What stands out at this site is a phenylalanine on a loop near the target's N-terminus, close to a helix that offers both greasy and polar side chains. The target is a DUF2237 domain-containing protein from Ustilaginaceae, and the binder is a nanobody whose three CDR loops and part of its framework cover that patch.

Target sequence: MDRPLNVFGRPLAQCGTNPITGFYRDGYCNTGPADGGSHTVAAVVSQKWLDYSASKGNDLRPMLSEGCSWCLCVSRWKQSLDAYKRGELAKDGVPKIKLQATHQRALDMVSIDDLKAFALDDASNTPNSASQDPANGGPIR

Starting nanobody: QVQLQESGGGLVQPGGSLRLSCAASGSISRFPMVGWYRQPPGKQREWVATITRDGTTDYADSVKGRFAISRDNAKNTVYLQMNDLKPEDTAVYYCNAARSYLPSWGQGTQVTVSS

A model of the two together, with the target as the first chain:
Amino acid sequence: MDRPLNVFGRPLAQCGTNPITGFYRDGYCNTGPADGGSHTVAAVVSQKWLDYSASKGNDLRPMLSEGCSWCLCVSRWKQSLDAYKRGELAKDGVPKIKLQATHQRALDMVSIDDLKAFALDDASNTPNSASQDPANGGPIR
Amino acid sequence: QVQLQESGGGLVQPGGSLRLSCAASGSISRFPMVGWYRQPPGKQREWVATITRDGTTDYADSVKGRFAISRDNAKNTVYLQMNDLKPEDTAVYYCNAARSYLPSWGQGTQVTVSS
């Protein structure tokens, strides 16, 4: 009822705490009226994506490294998906997705099938599979 | 935002069927995800089923194979077909239409499965 919902309509799982992420810096890809960017995509970033996104004006390299979990602005994740579809970015340059930790608001802009194509977790059998954070943390921005 | 109104609840014997409807006051085709939830007596609201805008469905294990969710965008209506009903299915059933940060909830319809 009052819990934020993920892309499956189930309770939103934690994205990561090392580094601590989320619009509210509570480790969840939650959102609200102040979150104009919709930081709802729970992703594991790659160095390739960090470099690509920096080239597009979104330089997170001072804070993040390969394997960090981060709540991405949905348009930035979509930007990398679109670049991949145009042949301008390799598939491993699109951040992999923690579906259980991705807020349902992401579906306003991207489809569940697009998210599933880069998923680290399975929607159908494992409601809380996305709890482990594999990344080394940096300062929170 | 869209107003949602559930209907079709009632008293039914175990093994029976009901079809719930959720009428929306506006277009549901703009909602990427719609679903059904239920609140059993004295328990928290729990997820039952969802259907995405592209037609992908998902179900809680406790209802899989017995319940079917569908949406009719032309009628702005979401359905839950409930078959082989059991006493543990007794609950207030709510529909939800999720878009942005402001999800819309219906007022609920009571389903009672009792011998």
């Amino acid at each position: 009822m009052d819990r934020p919902l993920n892309v499956f309509g189930r309770p939103l799982a934690q994205c990561g705490t090392n580094p601590i992420t989320g619009f509210y810096r509570d480790g969840y890809c939650n959102t609200g009226p102040a979150d104009g960017g919709s930081h709802t995509v729970a992703a594991v970033v790659s160095q390739k994506w960090l470099d690509y996104s920096a080239s597009k004006g979104n330089d997170l390299r001072p804070m993040l490294s390969e394997g960090c979990s981060w709540c991405l602005c949905v348009s930035r994740w979509k930007q990398s998906l679109d670049a991949y579809k145009r042949g301008e970015l390799a598939k491993d340059g699109v951040p992999k997705i923690k579906l259980q930790a991705t807020h349902q608001r992401a579906l306003d802009m991207v489809s569940i099938d697009d998210l599933k194509a880069f998923a680290l977790d399975d929607a159908s059998n494992t409601p809380n599979s996305a709890s482990q954070d594999p990344a080394n943390g940096g300062p929170i921005r | 935002q869209v107003q949602l109104q559930e209907s079709g609840g009632g008293l039914v014997q175990p093994g029976g069927s009901l079809r719930l409807s959720c009428a929306a006051s506006g277009s549901i085709s703009r909602f990427p995800m719609v679903g059904w939830y239920r609140q059993p007596p004295g328990k928290q609201r729990e997820w039952v089923a969802t259907i995405t805008r592209d037609g992908t469905t998902d179900y809680a294990d406790s209802v899989k194979g017995r319940f079917a969710i569908s949406r009719d965008n032309a009628k702005n209506t979401v359905y839950l077909q409930m078959n082989d009903l059991k006493p543990e299915d007794t609950a207030v059933y709510y529909c939800n239409a999720a878009r942005s940060y402001l999800p819309s909830w219906g007022q609920g319809t009571q389903v009672t499965v009792s011998s």

Numbering simply runs along each chain as shown. None of this was measured: the structures are models, and every change in binding is a prediction. In each round, one or two substitutions were tried on the parent sequence, meaning the best design so far.

In the starting model, the phenylalanine, the target's Phe8, sat against the binder's Met33 (CDR1), and its backbone took part in a hydrogen bond with the side chain of the binder's Thr50 (CDR2). Met33 also touched the target's Gly9, Gln104 and Leu107. The binder's Asp58 formed a salt bridge with the target's Arg10, while Tyr101 in CDR3 covered the target's Gly32, Pro33 and Arg105.

Round 1 tested Ala98Asn, in CDR3. The predicted interaction between the target and the Ala98Asn variant suffered, by a clear margin, so the parent sequence stayed as it was. Ala98 had nestled against the target's Gln104, and the model could not place the asparagine version reliably. Asparagine is larger and more polar, so it may have crowded a spot that suits a small side chain.

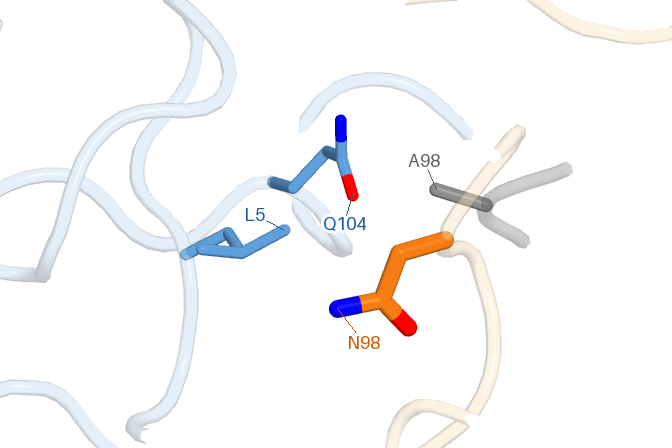
Close-up of Ala98Asn, with the old side chain in gray, the new one in orange and the target's Leu5 and Gln104 in blue. Each close-up shows one of several predicted models, with close polar atoms joined by dashes; a bond that most other predictions lack is treated as absent in the text.

Round 2 tested Arg53Thr, in CDR2. Here Arg53Thr was predicted to lower binding plainly, and the parent was kept. Arg53 had only grazed the target's Leu107, and the threonine variant gave no dependable placement. The substitution gives up length and a positive charge, but so slight a contact doesn't really explain the drop.

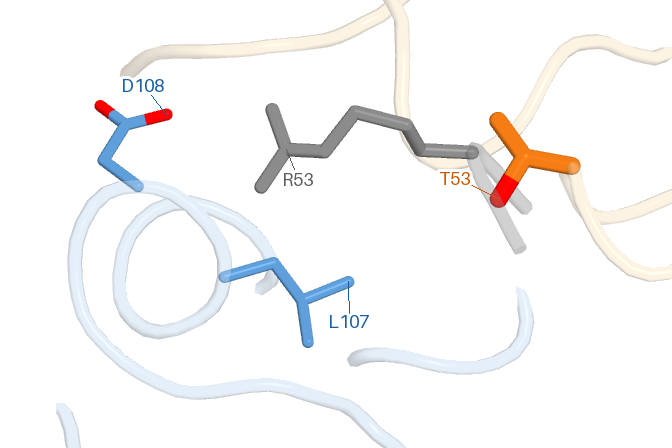
Close-up of Arg53Thr, with the target's Leu107 and Asp108 drawn.

Round 3 tested Ser100Phe, in CDR3. For binding to the target, Ser100Phe was predicted to be clearly harmful, and it was not carried forward. The backbone of Ser100 had hydrogen-bonded to the target's Gln104 and Asp108. With phenylalanine there, the model lost its certainty about how the two proteins meet. A likely reason is that a big nonpolar ring is a poor match for those two polar residues.

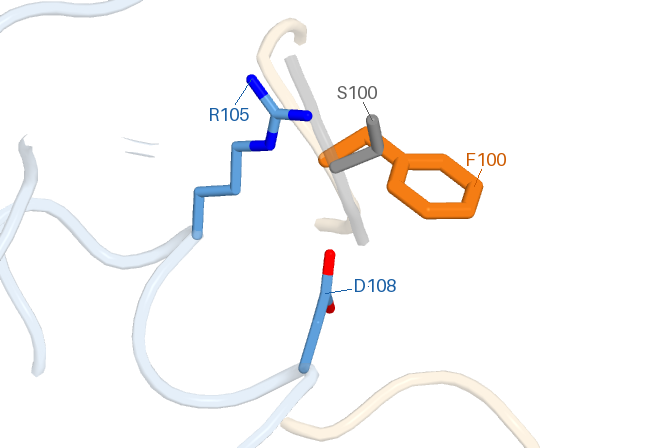
Close-up of Ser100Phe, with the target's Arg105 and Asp108 drawn.

In round 4 a change was made to the binder at the end of CDR2: Tyr59Asp. The predicted outcome for binding was a plain decline, leaving the parent unchanged. Tyr59 had made only a marginal contact with the target's Arg10. An acid might have been expected to attract that arginine, yet no trustworthy arrangement came out of the model, and the contacts don't say why.

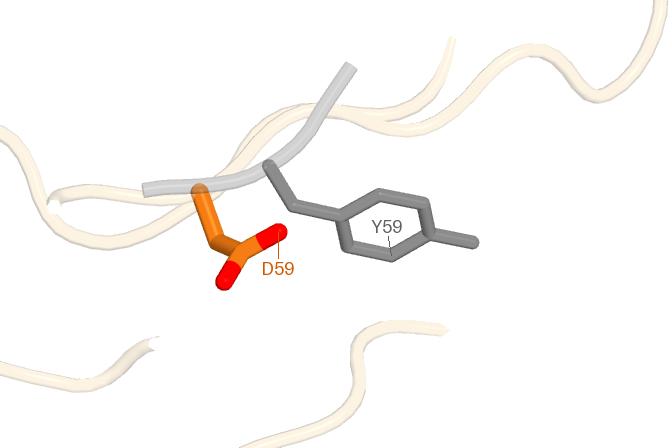
Close-up of Tyr59Asp, where no target residue is close enough to be drawn.

Round 5 tested Thr50Met, in CDR2. The predicted interaction between the target and the Thr50Met variant suffered clearly, and the parent stood. Thr50 had used its side chain to hydrogen-bond to the backbone of the target's Phe8. Methionine's side chain has no hydroxyl to do that job, which probably cost the design an anchor; the variant's own pose was too uncertain to read.

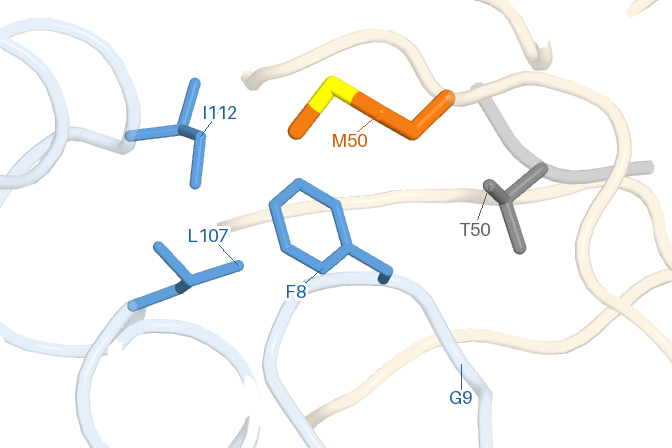
Close-up of Thr50Met, with the target's Phe8, Gly9, Leu107 and Ile112 drawn.

Round 6 tested Tyr101Asp, in CDR3. Here Tyr101Asp was predicted to lower binding plainly, so the tyrosine stayed. It had been lying over the target's Gly32, Pro33 and Arg105. Aspartate is much smaller and has no ring, so the loss of that broad surface is the likely problem, though the variant could not be modelled with confidence.

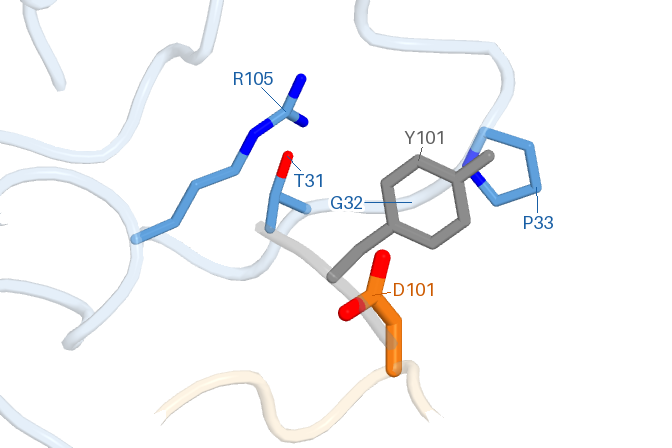
Close-up of Tyr101Asp laid onto the earlier design's pose, with the target's Thr31, Gly32, Pro33 and Arg105 drawn.

Round 7 tested Asp54Tyr, in CDR2. For binding to the target, Asp54Tyr was predicted to be clearly harmful, and the parent was retained. This one is counterintuitive, because Asp54 sat near the target's Asp113, and two negative charges repel. Removing one didn't help. The bulk of the tyrosine may have been the trouble, but with no reliable pose that is only a guess.

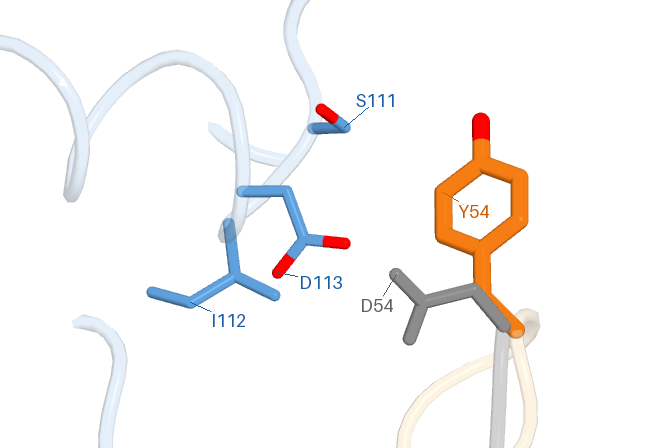
Close-up of Asp54Tyr laid onto the earlier design's pose, with the target's Ser111, Ile112 and Asp113 drawn.

In round 8 another change was made to the binder at that position: Asp54Phe. The predicted outcome for binding was again a plain decline, and Asp54 remained. Phenylalanine also removes the like charge beside the target's Asp113, and again the model couldn't settle on a placement. Since this ring lacks tyrosine's hydroxyl, size remains a plausible shared reason.

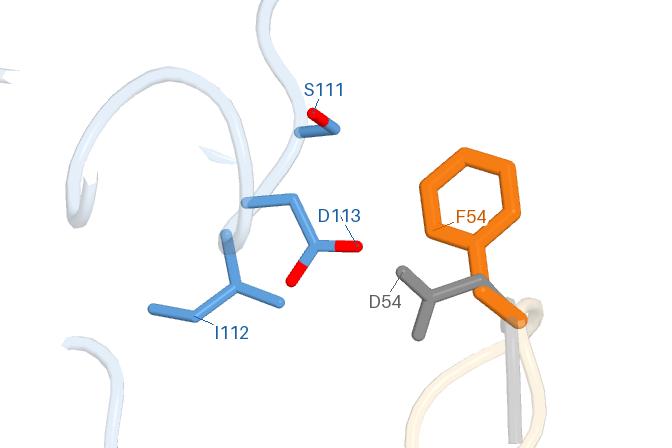
Close-up of Asp54Phe laid onto the earlier design's pose, with the target's Ser111, Ile112 and Asp113 drawn.

Round 9 tested Met33Ile + Tyr101Ile, in CDR1 and CDR3. The predicted interaction between the target and the Met33Ile + Tyr101Ile variant suffered plainly, and neither substitution was kept. Met33 had covered the target's Phe8, Gly9, Gln104 and Leu107, and Tyr101 its Gly32, Pro33 and Arg105. No dependable pose emerged. Losing the aromatic ring at 101 may have contributed, but the pair can't be untangled.

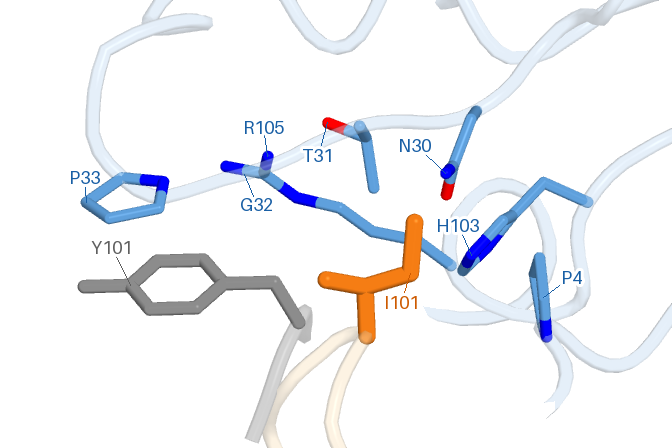
Close-up of Tyr101Ile laid onto the earlier design's pose, with the target's Pro4, Asn30, Thr31, Gly32, Pro33, His103 and Arg105 drawn.

Round 10 tested Asp54Ser + Tyr101Lys, in CDR2 and CDR3. Here Asp54Ser + Tyr101Lys was predicted to lower binding clearly, and the parent was unchanged. Serine relieves the charge clash with the target's Asp113, but lysine replaces the ring over Gly32 and Pro33 and puts a positive charge near the target's Arg105. That repulsion may have hurt, although the pose was unreliable and the two effects weren't separated.

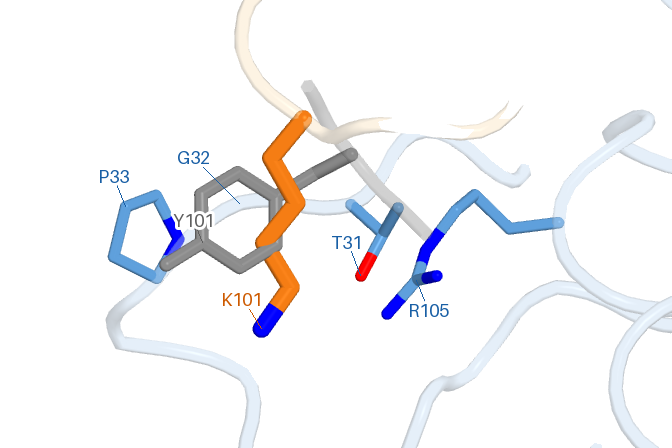
Close-up of Tyr101Lys, with the target's Thr31, Gly32, Pro33 and Arg105 drawn.

Round 11 tested Met33Leu, in CDR1. For binding to the target, Met33Leu was predicted to be strongly beneficial, and Leu33 became part of the parent sequence. Oddly, its contacts looked narrower: leucine sat mainly against the target's Leu107, whereas methionine had also reached Phe8, Gly9 and Gln104. The binder's Tyr101 gained the target's Thr31. Leucine suits a greasy neighbor like Leu107, but the contacts alone don't account for so large a gain.

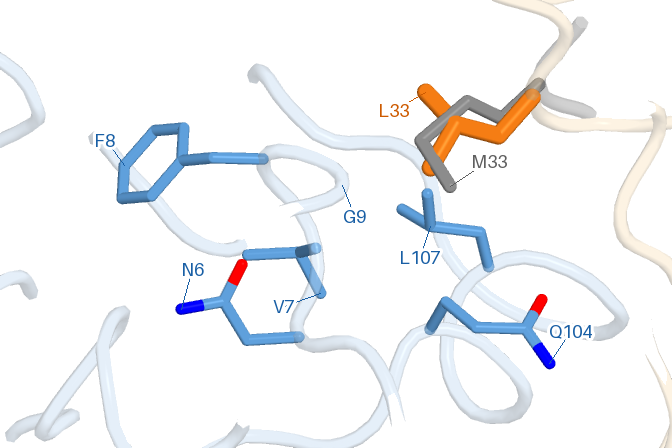
Close-up of Met33Leu, with the target's Asn6, Val7, Phe8, Gly9, Gln104 and Leu107 drawn.

In round 12 two changes were made to the binder, in CDR2 and CDR3: Asp58Phe + Leu102Arg. The predicted outcome for binding was a large improvement, and both were carried forward. In the Leu33 parent's model, Asp58 no longer showed its salt bridge and merely skimmed the target's Phe8 and Ala123. Phe58 settled firmly against both, plus Ile112, a sensible match of nonpolar with nonpolar. Leu102 had no steady partner; Arg102 came only loosely near the target's Asp2 and Gln104. Elsewhere, Leu33 gained Val7, while Tyr101 gained Arg105 and lost Thr31. Phe58 made the firmer contacts, but nothing isolates its share of the credit.

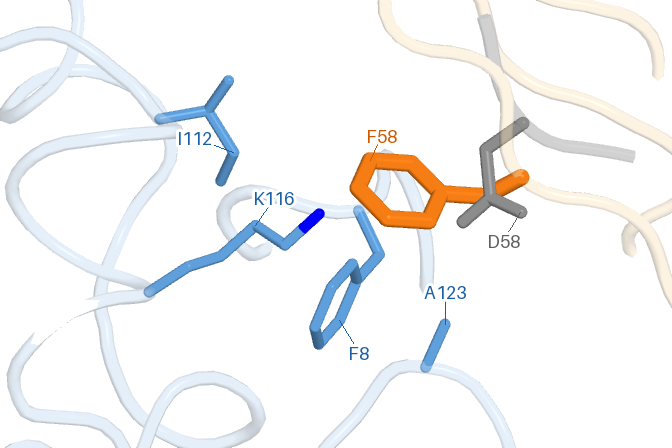
Close-up of Asp58Phe, with the target's Phe8, Ile112, Lys116 and Ala123 drawn.

Round 13 tested Thr56Met, in CDR2. The predicted interaction between the target and the Thr56Met variant suffered badly, so Thr56 stayed. Yet the contacts looked better. Thr56 had lightly touched the target's Ile112, Asp113 and Lys116, while Met56 lay snugly on Ile112 and Lys116, and the binder's Trp47 gained a side-chain hydrogen bond to the backbone of Phe8. Nothing in those contacts explains the fall.

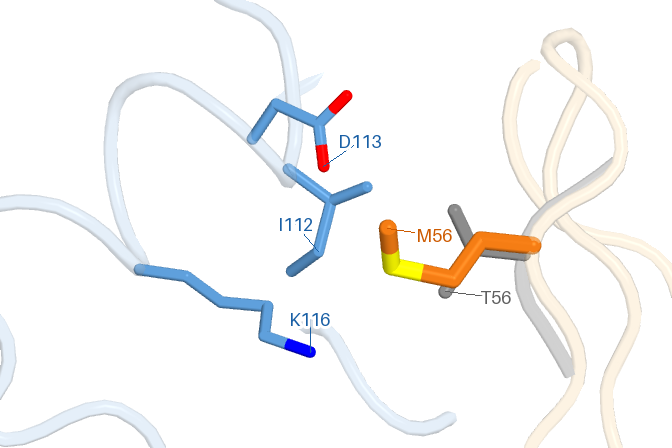
Close-up of Thr56Met, with the target's Ile112, Asp113 and Lys116 drawn.

Round 14 tested Ser100His, in CDR3. Here Ser100His was predicted to keep binding about steady, and the parent kept its serine. The backbone bond to the target's Gln104 survived, and the one to Asp108 was replaced by a bond from the histidine side chain. Being polar, histidine probably fits here better than phenylalanine did, but one bond was simply traded for another.

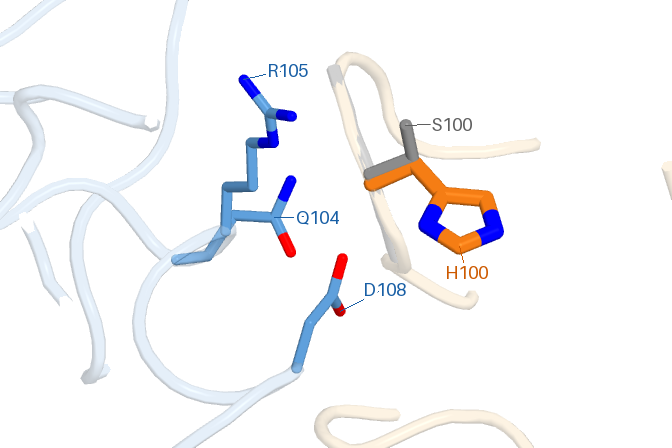
Close-up of Ser100His, with the target's Gln104, Arg105 and Asp108 drawn.

Round 15 tested Pro103Val, in CDR3. For binding to the target, Pro103Val was predicted to be beneficial, a clear gain, and Val103 joined the parent sequence. Proline and valine both rested on the target's Leu5, so the direct contact hardly changed. The gains were elsewhere: Leu33 reached Gln104, Thr56 settled on Ile112, and Trp47 hydrogen-bonded to the backbone of Phe8. These may have helped together, but that Trp47 bond also appeared in the losing Thr56Met model, so it can't be enough alone.

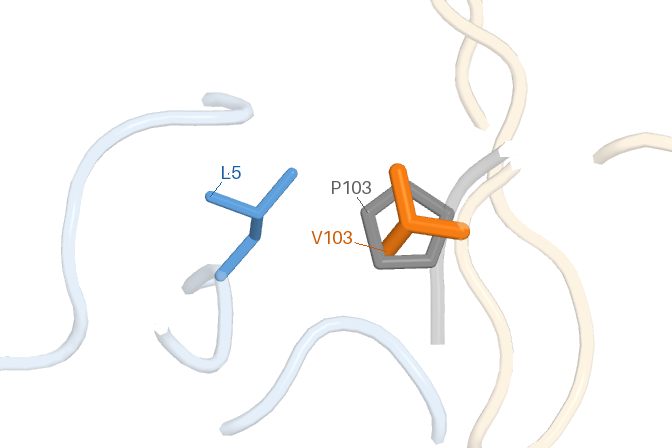
Close-up of Pro103Val, with the target's Leu5 drawn.

The overall best was therefore the round 15 design, carrying Met33Leu + Asp58Phe + Leu102Arg + Pro103Val, with predicted binding far better than the start and a confidently modelled interface.

Final nanobody: QVQLQESGGGLVQPGGSLRLSCAASGSISRFPLVGWYRQPPGKQREWVATITRDGTTFYADSVKGRFAISRDNAKNTVYLQMNDLKPEDTAVYYCNAARSYRVSWGQGTQVTVSS

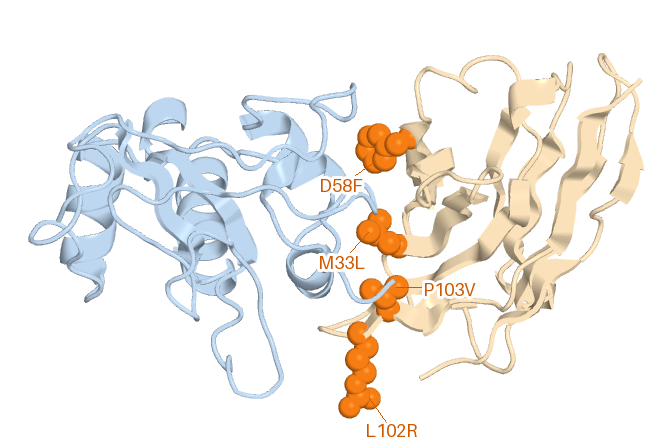
The whole final complex, with the target in pale blue, the binder in pale orange and the side chains that differ from the start as orange spheres.

So what does this target want from a binder? The predictions favor a greasy center with hydrogen bonds around it. Leucine at 33 suits the target's Leu107 and Val7; isoleucine was only tried alongside a change at 101, so it remains open. Phenylalanine at 58 suits Phe8, Ile112 and Ala123, with the caveat that it arrived together with Arg102. Valine at 103 works against Leu5.

Position 50 wants a side chain that can hydrogen-bond to Phe8's backbone, as threonine does and methionine can't. Position 101 wants tyrosine's broad ring over Gly32 and Pro33: aspartate lost on its own, and isoleucine and lysine lost in pairs. Keep 98 small beside Gln104. At 100, serine or histidine looks acceptable near Gln104 and Asp108, but phenylalanine doesn't.

Avoid large aromatics at 54, even though Asp54 faces the like-charged Asp113; serine there was never tested alone. The predictions also favor keeping Arg53, Thr56 and Tyr59, though the contacts explain those preferences poorly. Thr56Met is the useful warning: more contact in a model doesn't guarantee better predicted binding.